Design review of a nanobody against a Flavobacterium HPF/RaiA protein

The target was an HPF/RaiA family ribosome-associated protein from an unclassified Flavobacterium.

Target sequence: MEIITQFVRTNKNNTAQKLVTEKLELITKHFDWVIRANVIFKEDKVTYGKGKICEIILSCPGVLLFASADNESFEVAIAESIRDLEIQLHKRKSELQTF

Starting nanobody (VHH), numbered sequentially rather than by an antibody scheme: QVQLQESGGGLVQAGGSLRLSCTASGRTFSKLSMGWFRQAPGKDREFVAAIDYNRGTTDNAGSVKGRFTISRDNAKNTVYLQMNSLKPEDTAVYYCAARPGSFEREEELYQYWGQGTQVTVSS

Co-folded model of the target and the binder:
Amino acid sequence: MEIITQFVRTNKNNTAQKLVTEKLELITKHFDWVIRANVIFKEDKVTYGKGKICEIILSCPGVLLFASADNESFEVAIAESIRDLEIQLHKRKSELQTF
Amino acid sequence: QVQLQESGGGLVQAGGSLRLSCTASGRTFSKLSMGWFRQAPGKDREFVAAIDYNRGTTDNAGSVKGRFTISRDNAKNTVYLQMNSLKPEDTAVYYCAARPGSFEREEELYQYWGQGTQVTVSS
């Protein structure tokens, strides 16, 4: 699976890039129909002490799966987006097996 | 997969108006933020306008503010760009683009693109 990472309005963060890559490879191991992941790390100025955003787009045949999370750190935003995608992956797998 | 098709381009005199349309295939249009970008000869592609998937919030580039209006019709899977008070510097290929989630100004954050429609504004 190809993984493309972008940093928008934030500095490049090798730790976040390595972490999201490891998590994505793990959760997609059993979903070989996932073609590509686009990961977007964004930083927005907010009043609540959050603003580390992780968006993940999974390109699959016939569908895009999308998750976004906003938290105090990229690590927490990654975990939230990954958890959301894991649910969506299982749901999509059930749909592909449905008759 | 989302396919985008622009229409409504053409030749118009300065001060005139055009309305661009972009029709999306697929059932996910209501979950997509839509944008218009343009590329003039010899220049980089630039942001023109965007409309959010959610409440229809819009954003316009400063160079077109007050002259261009973006709108959407989810029932027709269509986004529009109403271009008024056109100037020769508006001459460009206009591209429709789409992304999941909130709109962005950065073109690299848009996943789906149309083929473009030519707009030529003569003096």

Every structure and every effect on binding described here was predicted by computation, not measured.

The first mutant, Arg99→Asn in the binder's CDR3, was computed to be strongly unfavorable against the starting design, which remained the baseline. Arg99 had formed a salt bridge with target Glu55 while lying near the like charge of target Lys42. With Asn, the binder had no reliable placement on the target. A short, neutral amide cannot replace that bridge, which probably mattered more than any relief from repulsion.

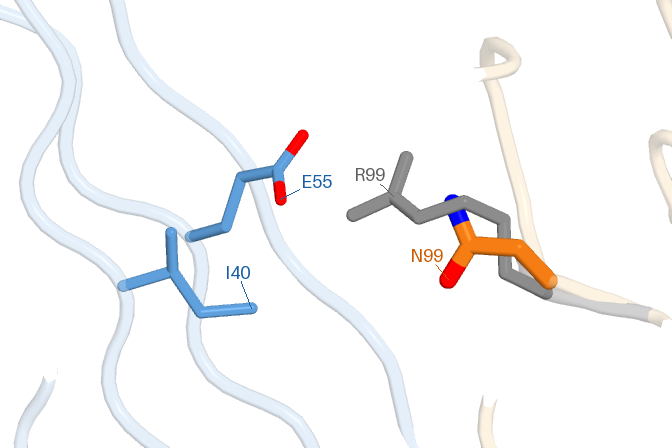
Arg99→Asn laid onto the baseline pose near target Ile40 and Glu55, with the old side chain gray, the new one orange and target residues blue. In every panel, a dashed line is a polar contact in that particular model; a bond that most other predictions lack is treated as absent in the text.

With Pro100→Leu + Gly101→Ile + Glu108→Leu + Leu109→Ala, all in CDR3, the modelled interface deteriorated sharply. Pro100 had rested against target Ile57 and Phe66, and Leu109 against target Val8 and Ile40, while Gly101 and Glu108 had only grazed target Phe66 and Gln6, respectively. No dependable complex emerged. Lost hydrophobic contact or an altered loop shape could have been responsible, but no single swap could be blamed.

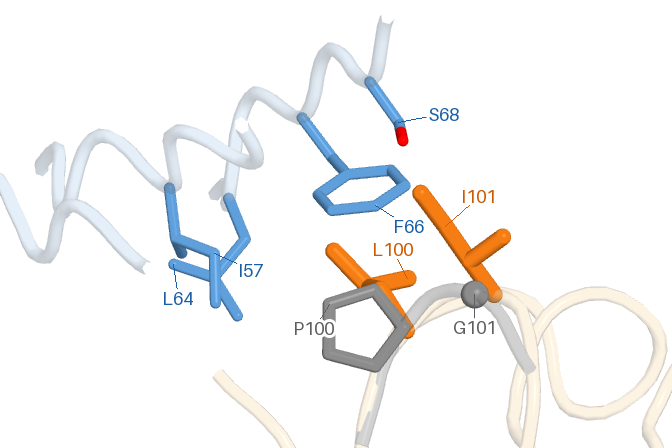
Pro100→Leu and Gly101→Ile laid onto the baseline pose, with target Ile57, Leu64, Phe66 and Ser68.

Gln111→Ile in CDR3 left the modelled interface about the same and was not kept. Both side chains lay against target Ile57, so trading a polar amide for a branched hydrocarbon preserved the contact without evident benefit.

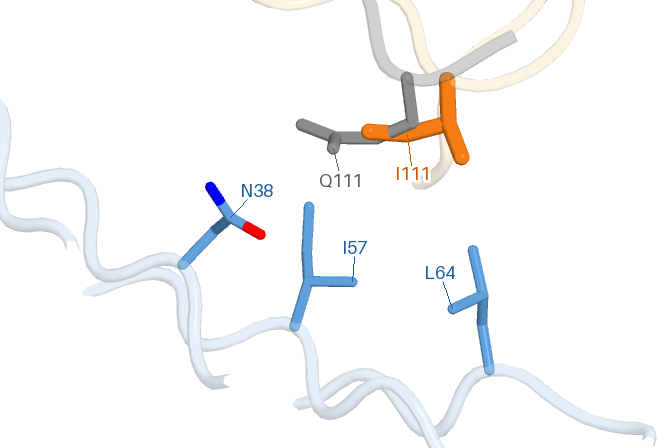
Gln111→Ile beside target Asn38, Ile57 and Leu64.

The combination Pro100→Ile + Glu104→Leu + Glu106→Asp + Leu109→Gly was computed to be highly unfavorable. In the baseline's CDR3, Glu104 had formed salt bridges with target Arg9 and Lys42, and Glu106 with Arg9, while Pro100 and Leu109 covered hydrophobic target residues. The mutant could not be placed with confidence. It removed a charge, shortened an acidic side chain and changed both packing residues at once, so the causes could not be separated.

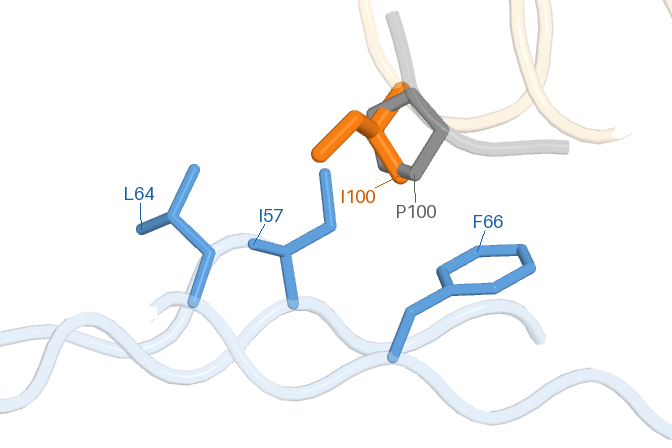
Pro100→Ile with target Ile57, Leu64 and Phe66.

Arg99→His made the modelled interface much worse. The arginine's salt bridge to target Glu55 gave way to a complex of uncertain geometry. Histidine is shorter and mostly uncharged at neutral pH, so, like asparagine, it probably lacked the reach and charge to pair with that carboxylate.

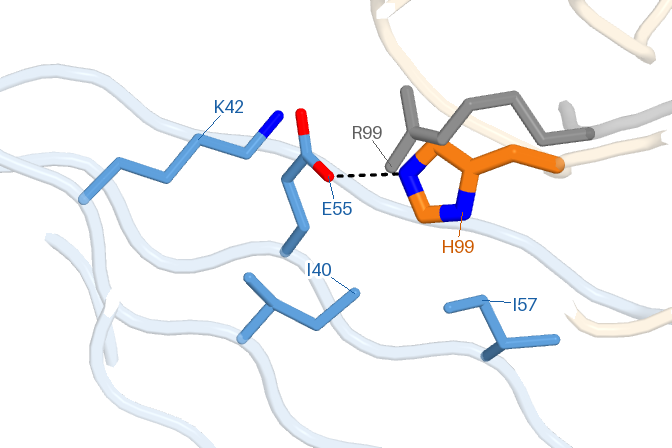
Arg99→His among target Ile40, Lys42, Glu55 and Ile57.

The swap Gln111→Leu was computed to be roughly neutral, and the baseline kept Gln. Leucine leaned on target Ile57 as glutamine and isoleucine had. The position appeared to accept side chains of similar size whether or not they were polar.

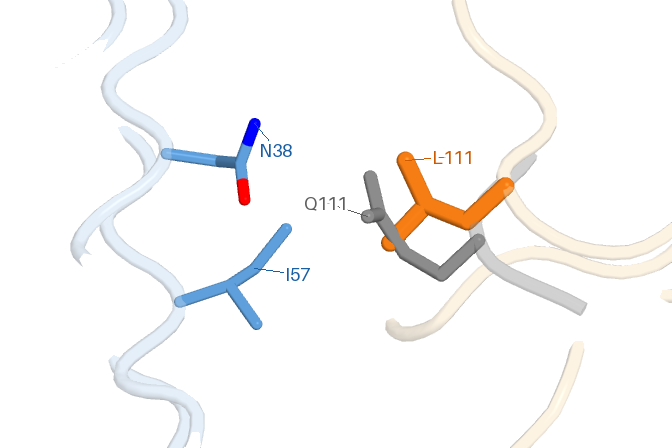
Gln111→Leu next to target Asn38 and Ile57.

For Glu104→Ile, the computed effect was very unfavorable. Glutamate had paired with target Arg9 and Lys42, despite sitting close to the acidic target Glu55, and the isoleucine mutant found no well-defined binding position. A hydrocarbon offers these basic residues neither a countercharge nor a hydrogen-bond acceptor, which likely explained the loss.

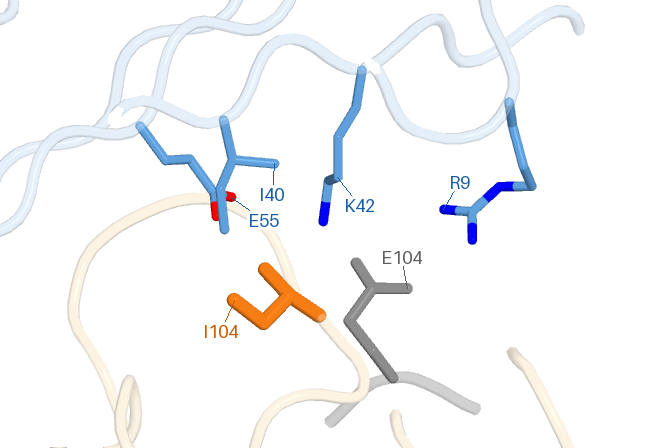
Glu104→Ile with target Arg9, Ile40, Lys42 and Glu55.

The modelled interface deteriorated with Leu109→Ile. Leucine had nestled against target Val8 and Ile40, whereas the mutant's placement was too uncertain to assign contacts. The two residues have the same size and similar hydrophobicity, so branching closer to the backbone may have disturbed the fit or the loop.

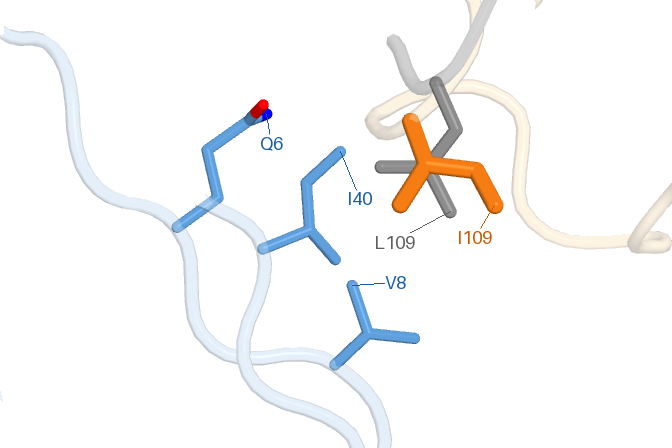
Leu109→Ile near target Gln6, Val8 and Ile40.

Tyr112→Leu, at the end of CDR3, improved the modelled interface and became the baseline. Both tyrosine and leucine lay against target Leu64, so the contacts alone did not explain the gain. A smaller aliphatic side chain may have fitted beside that leucine more easily than a phenol ring.

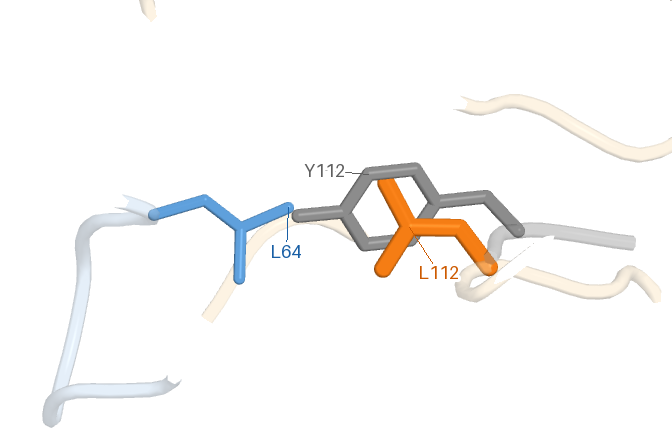
Tyr112→Leu beside target Leu64.

Added to that design, Glu108→Ser was computed to be favorable and was carried forward with Leu112. Glutamate had made only glancing contact with target Gln6, whereas serine formed a hydrogen bond to it. A short hydroxyl side chain plausibly suited this neutral amide better than a long, flexible carboxylate that is costly to remove from water.

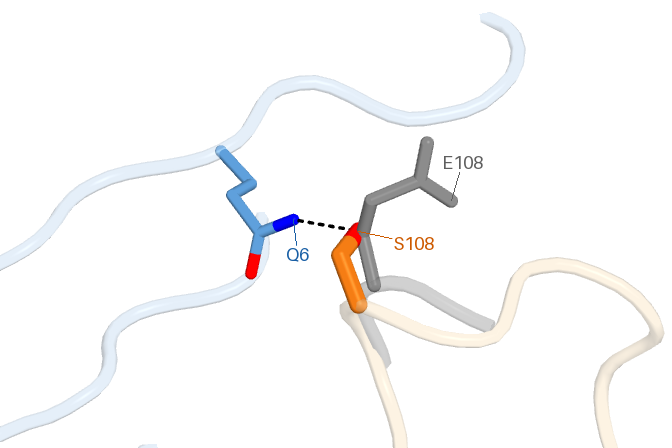
Glu108→Ser beside target Gln6.

Under Asn54→Gly + Pro100→Phe + Ser108→Glu + Leu109→Phe, the modelled interface deteriorated severely. Asn54, in CDR2, had no persistent contact with the target. The other swaps removed the serine that bonded to target Gln6 and put aromatic rings where Pro100 met target Ile57 and Phe66 and where Leu109 met target Gln6, Val8 and Ile40. No trustworthy arrangement resulted. Crowding and the lost hydrogen bond were both plausible causes, but neither was isolated.

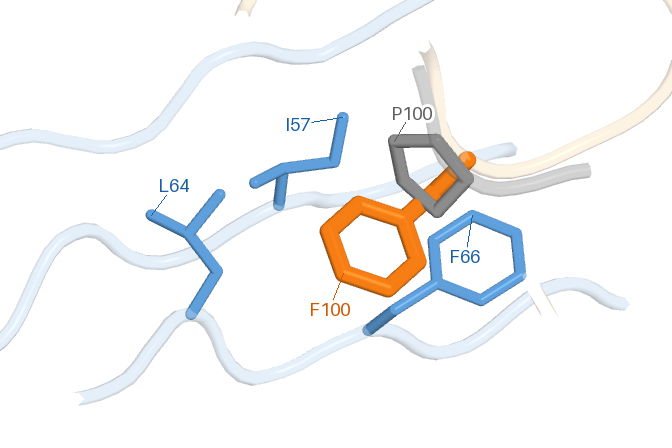
Pro100→Phe with target Ile57, Leu64 and Phe66.

Gln111→Ile, now on the baseline carrying Ser108 and Leu112, made no appreciable difference to the modelled interface and was not adopted. Isoleucine kept glutamine's contact with target Ile57 and also reached target Asn38, but the wider contact brought no predicted advantage.

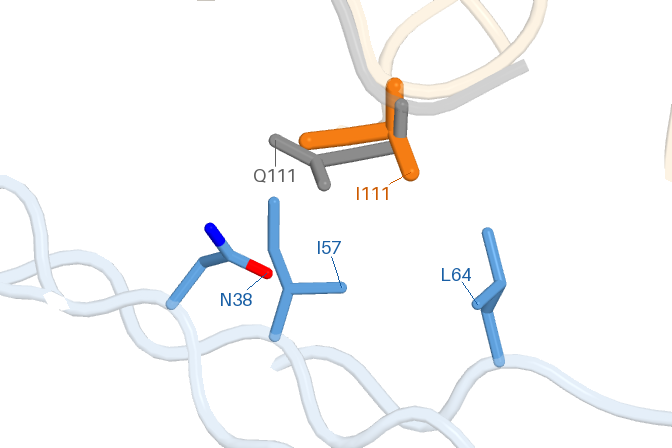
Gln111→Ile among target Asn38, Ile57 and Leu64.

The charge reversal Glu104→Arg was computed to be strongly unfavorable. It replaced the acidic partner of target Arg9 and Lys42 with another positive group, and the binder no longer had a credible position on the target. Repulsion probably compounded the loss of the salt bridges.

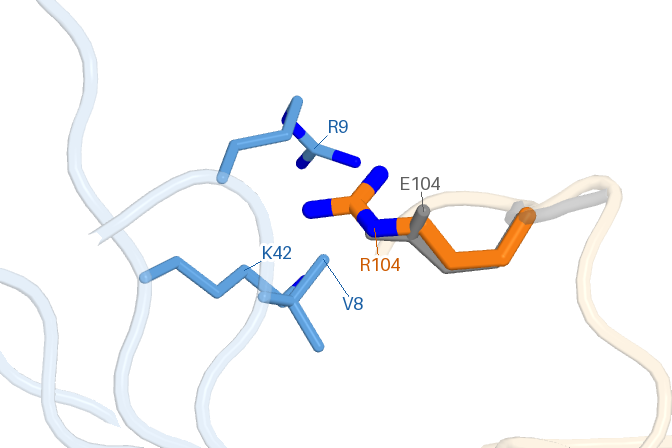
Glu104→Arg laid onto the baseline pose, with target Val8, Arg9 and Lys42.

With Gly101→Ile the modelled interface deteriorated, and glycine stayed. Glycine had only brushed target Phe66, while isoleucine packed against the ring, so the contacts did not account for the result. The loop may have needed a backbone conformation after Pro100 that glycine adopts more readily than a branched residue.

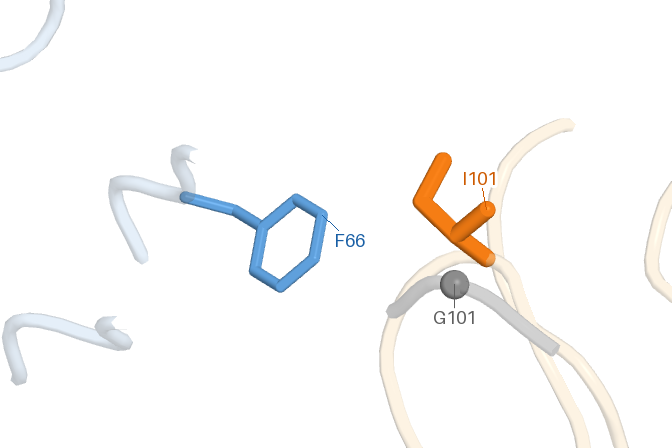
Gly101→Ile next to target Phe66.

The mutant Thr28→Asp + Glu104→Asp + Leu109→Thr + Gln111→Ile was computed to be favorable, and all four swaps entered the baseline. In CDR1, Asp28 lightly touched target Val63, where threonine had made no lasting contact. Asp104 held the salt bridges to target Arg9 and Lys42 with a shorter side chain. Thr109 retained target Ile40 but gave up leucine's contacts with target Gln6 and Val8, and Ile111 met target Leu64 as well as Ile57.

Elsewhere in the binder, Glu106 came to rest against target Val8, and the backbone of Ser108 gained a hydrogen bond to target Gln6. The smaller residues at 104 and 109 may have let the loop settle differently. No one swap could be credited, however, and Gln111→Ile alone had been neutral on the same background.

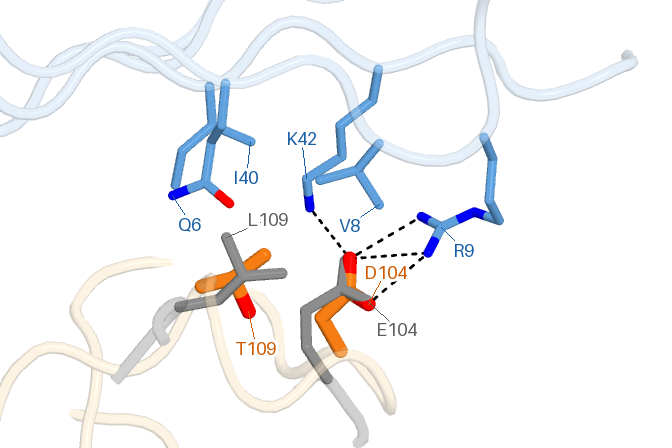
Leu109→Thr and Glu104→Asp with target Gln6, Val8, Arg9, Ile40 and Lys42.

Arg99→Asn + Gly101→Arg + Asp104→Gly + Ile111→Ala caused a large deterioration in the modelled interface. The swaps removed the partners of target Glu55, Arg9 and Lys42, trimmed the side chain lying on target Ile57 and Leu64, and introduced a bulky cation near target Phe66. The binding geometry became unreliable. Arg99→Asn had been very damaging alone in the starting design, though its share here was unknown.

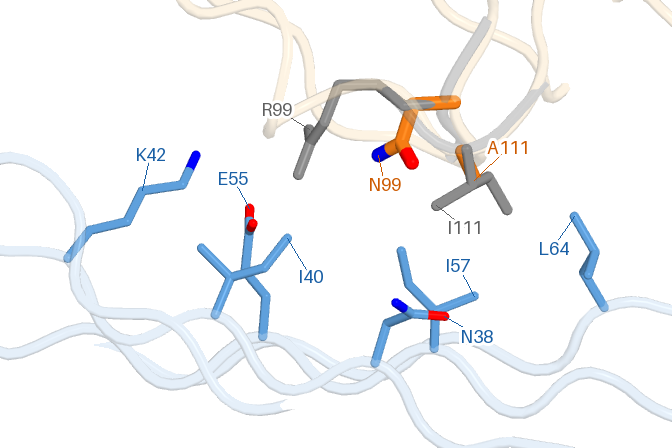
Ile111→Ala and Arg99→Asn laid onto the baseline pose, with target Asn38, Ile40, Lys42, Glu55, Ile57 and Leu64.

On its own, Asp104→Val was computed to be highly unfavorable. Aspartate's salt bridges to target Arg9 and Lys42 were reduced to a faint contact between valine and Lys42. Binder Glu106 picked up a salt bridge to Arg9, but this evidently did not compensate. Since valine is close to aspartate in size, the result pointed to negative charge as the main requirement at 104.

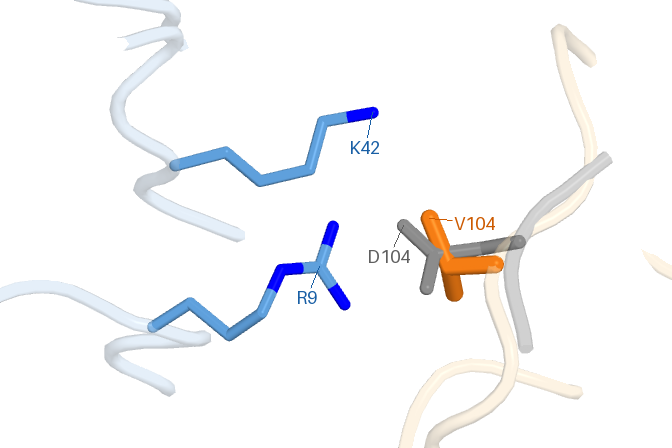
Asp104→Val near target Arg9 and Lys42.

The modelled interface deteriorated steeply with Arg99→Gln. The side chain that had bridged to target Glu55 was gone, and no convincing complex was predicted. Glutamine reaches farther than asparagine but is equally neutral, which strengthened the inference that polarity could not stand in for arginine's charge.

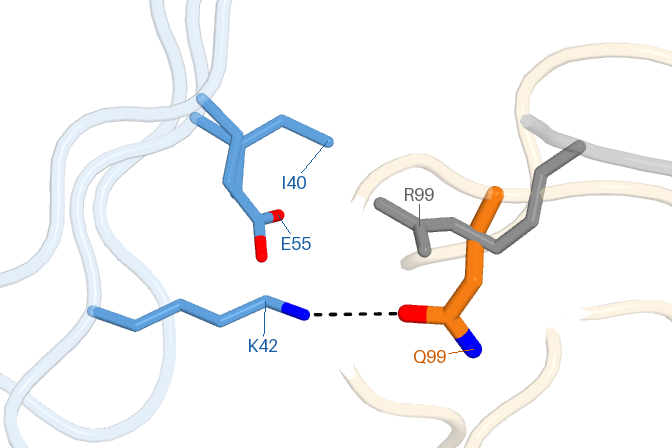
Arg99→Gln with target Ile40, Lys42 and Glu55.

Pro100→Leu was computed to be unfavorable, leaving the baseline unchanged. Leucine kept proline's contacts with target Ile57 and Phe66 and added target Leu64, so lost contact was not the explanation. Proline's ring restricts the backbone and may have helped hold CDR3, including the neighboring Arg99, in a suitable shape.

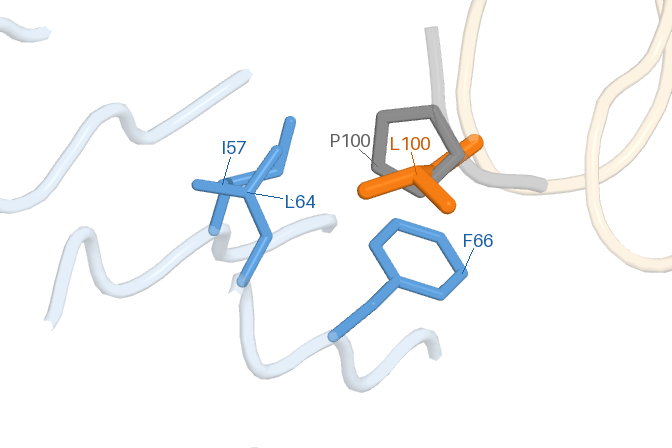
Pro100→Leu among target Ile57, Leu64 and Phe66.

The best design overall carried Thr28→Asp + Glu104→Asp + Glu108→Ser + Leu109→Thr + Gln111→Ile + Tyr112→Leu. It was computed to be far more favorable than the starting nanobody, and its interface was predicted with confidence.

Final sequence: QVQLQESGGGLVQAGGSLRLSCTASGRDFSKLSMGWFRQAPGKDREFVAAIDYNRGTTDNAGSVKGRFTISRDNAKNTVYLQMNSLKPEDTAVYYCAARPGSFDREESTYILWGQGTQVTVSS

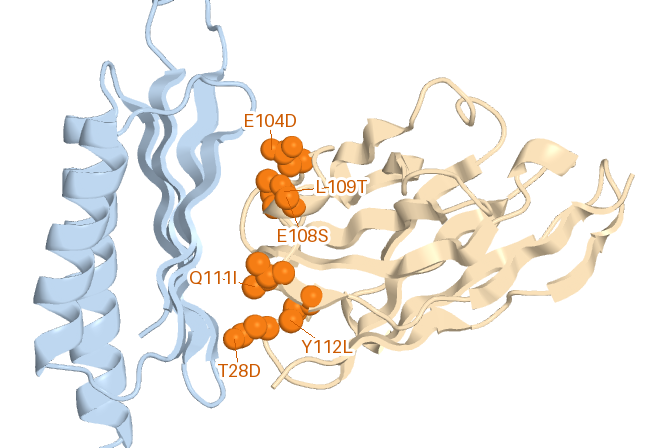
The whole final complex, with the target pale blue, the binder pale orange and the side chains that differ from the start as orange spheres.

The predictions favored a binder that used CDR3 to match the target's charges and cover the hydrophobic surface beside them. The clearest preferences were for arginine at binder position 99, facing target Glu55, and an acid at 104, facing target Arg9 and Lys42. Both Glu and Asp made the bridges from 104, with Asp present in the best design. Proline was preferred at 100, against target Ile57 and Phe66, followed by glycine at 101. At 108 the predictions favored serine, a small hydrogen-bonding partner for target Gln6.

Around that core, binder Glu106 lay against target Val8, Thr109 against target Ile40, and Ile111 against target Ile57 and Leu64. Position 111 tolerated Gln, Leu or Ile, whereas Thr109 and the peripheral Asp28 were supported only as part of a combination. Leucine was favored over tyrosine at 112, although it was not among the final design's main contacts. Binder Arg27 lay near the like charge of target Arg92, a possible liability that no mutant tested.

The predictions argued against neutral replacements at 99, hydrophobic or positive residues at 104, and isoleucine at 109. They also disfavored added hydrophobic bulk at 100 and 101, where single swaps touched more of the target yet gave a poorer modelled interface.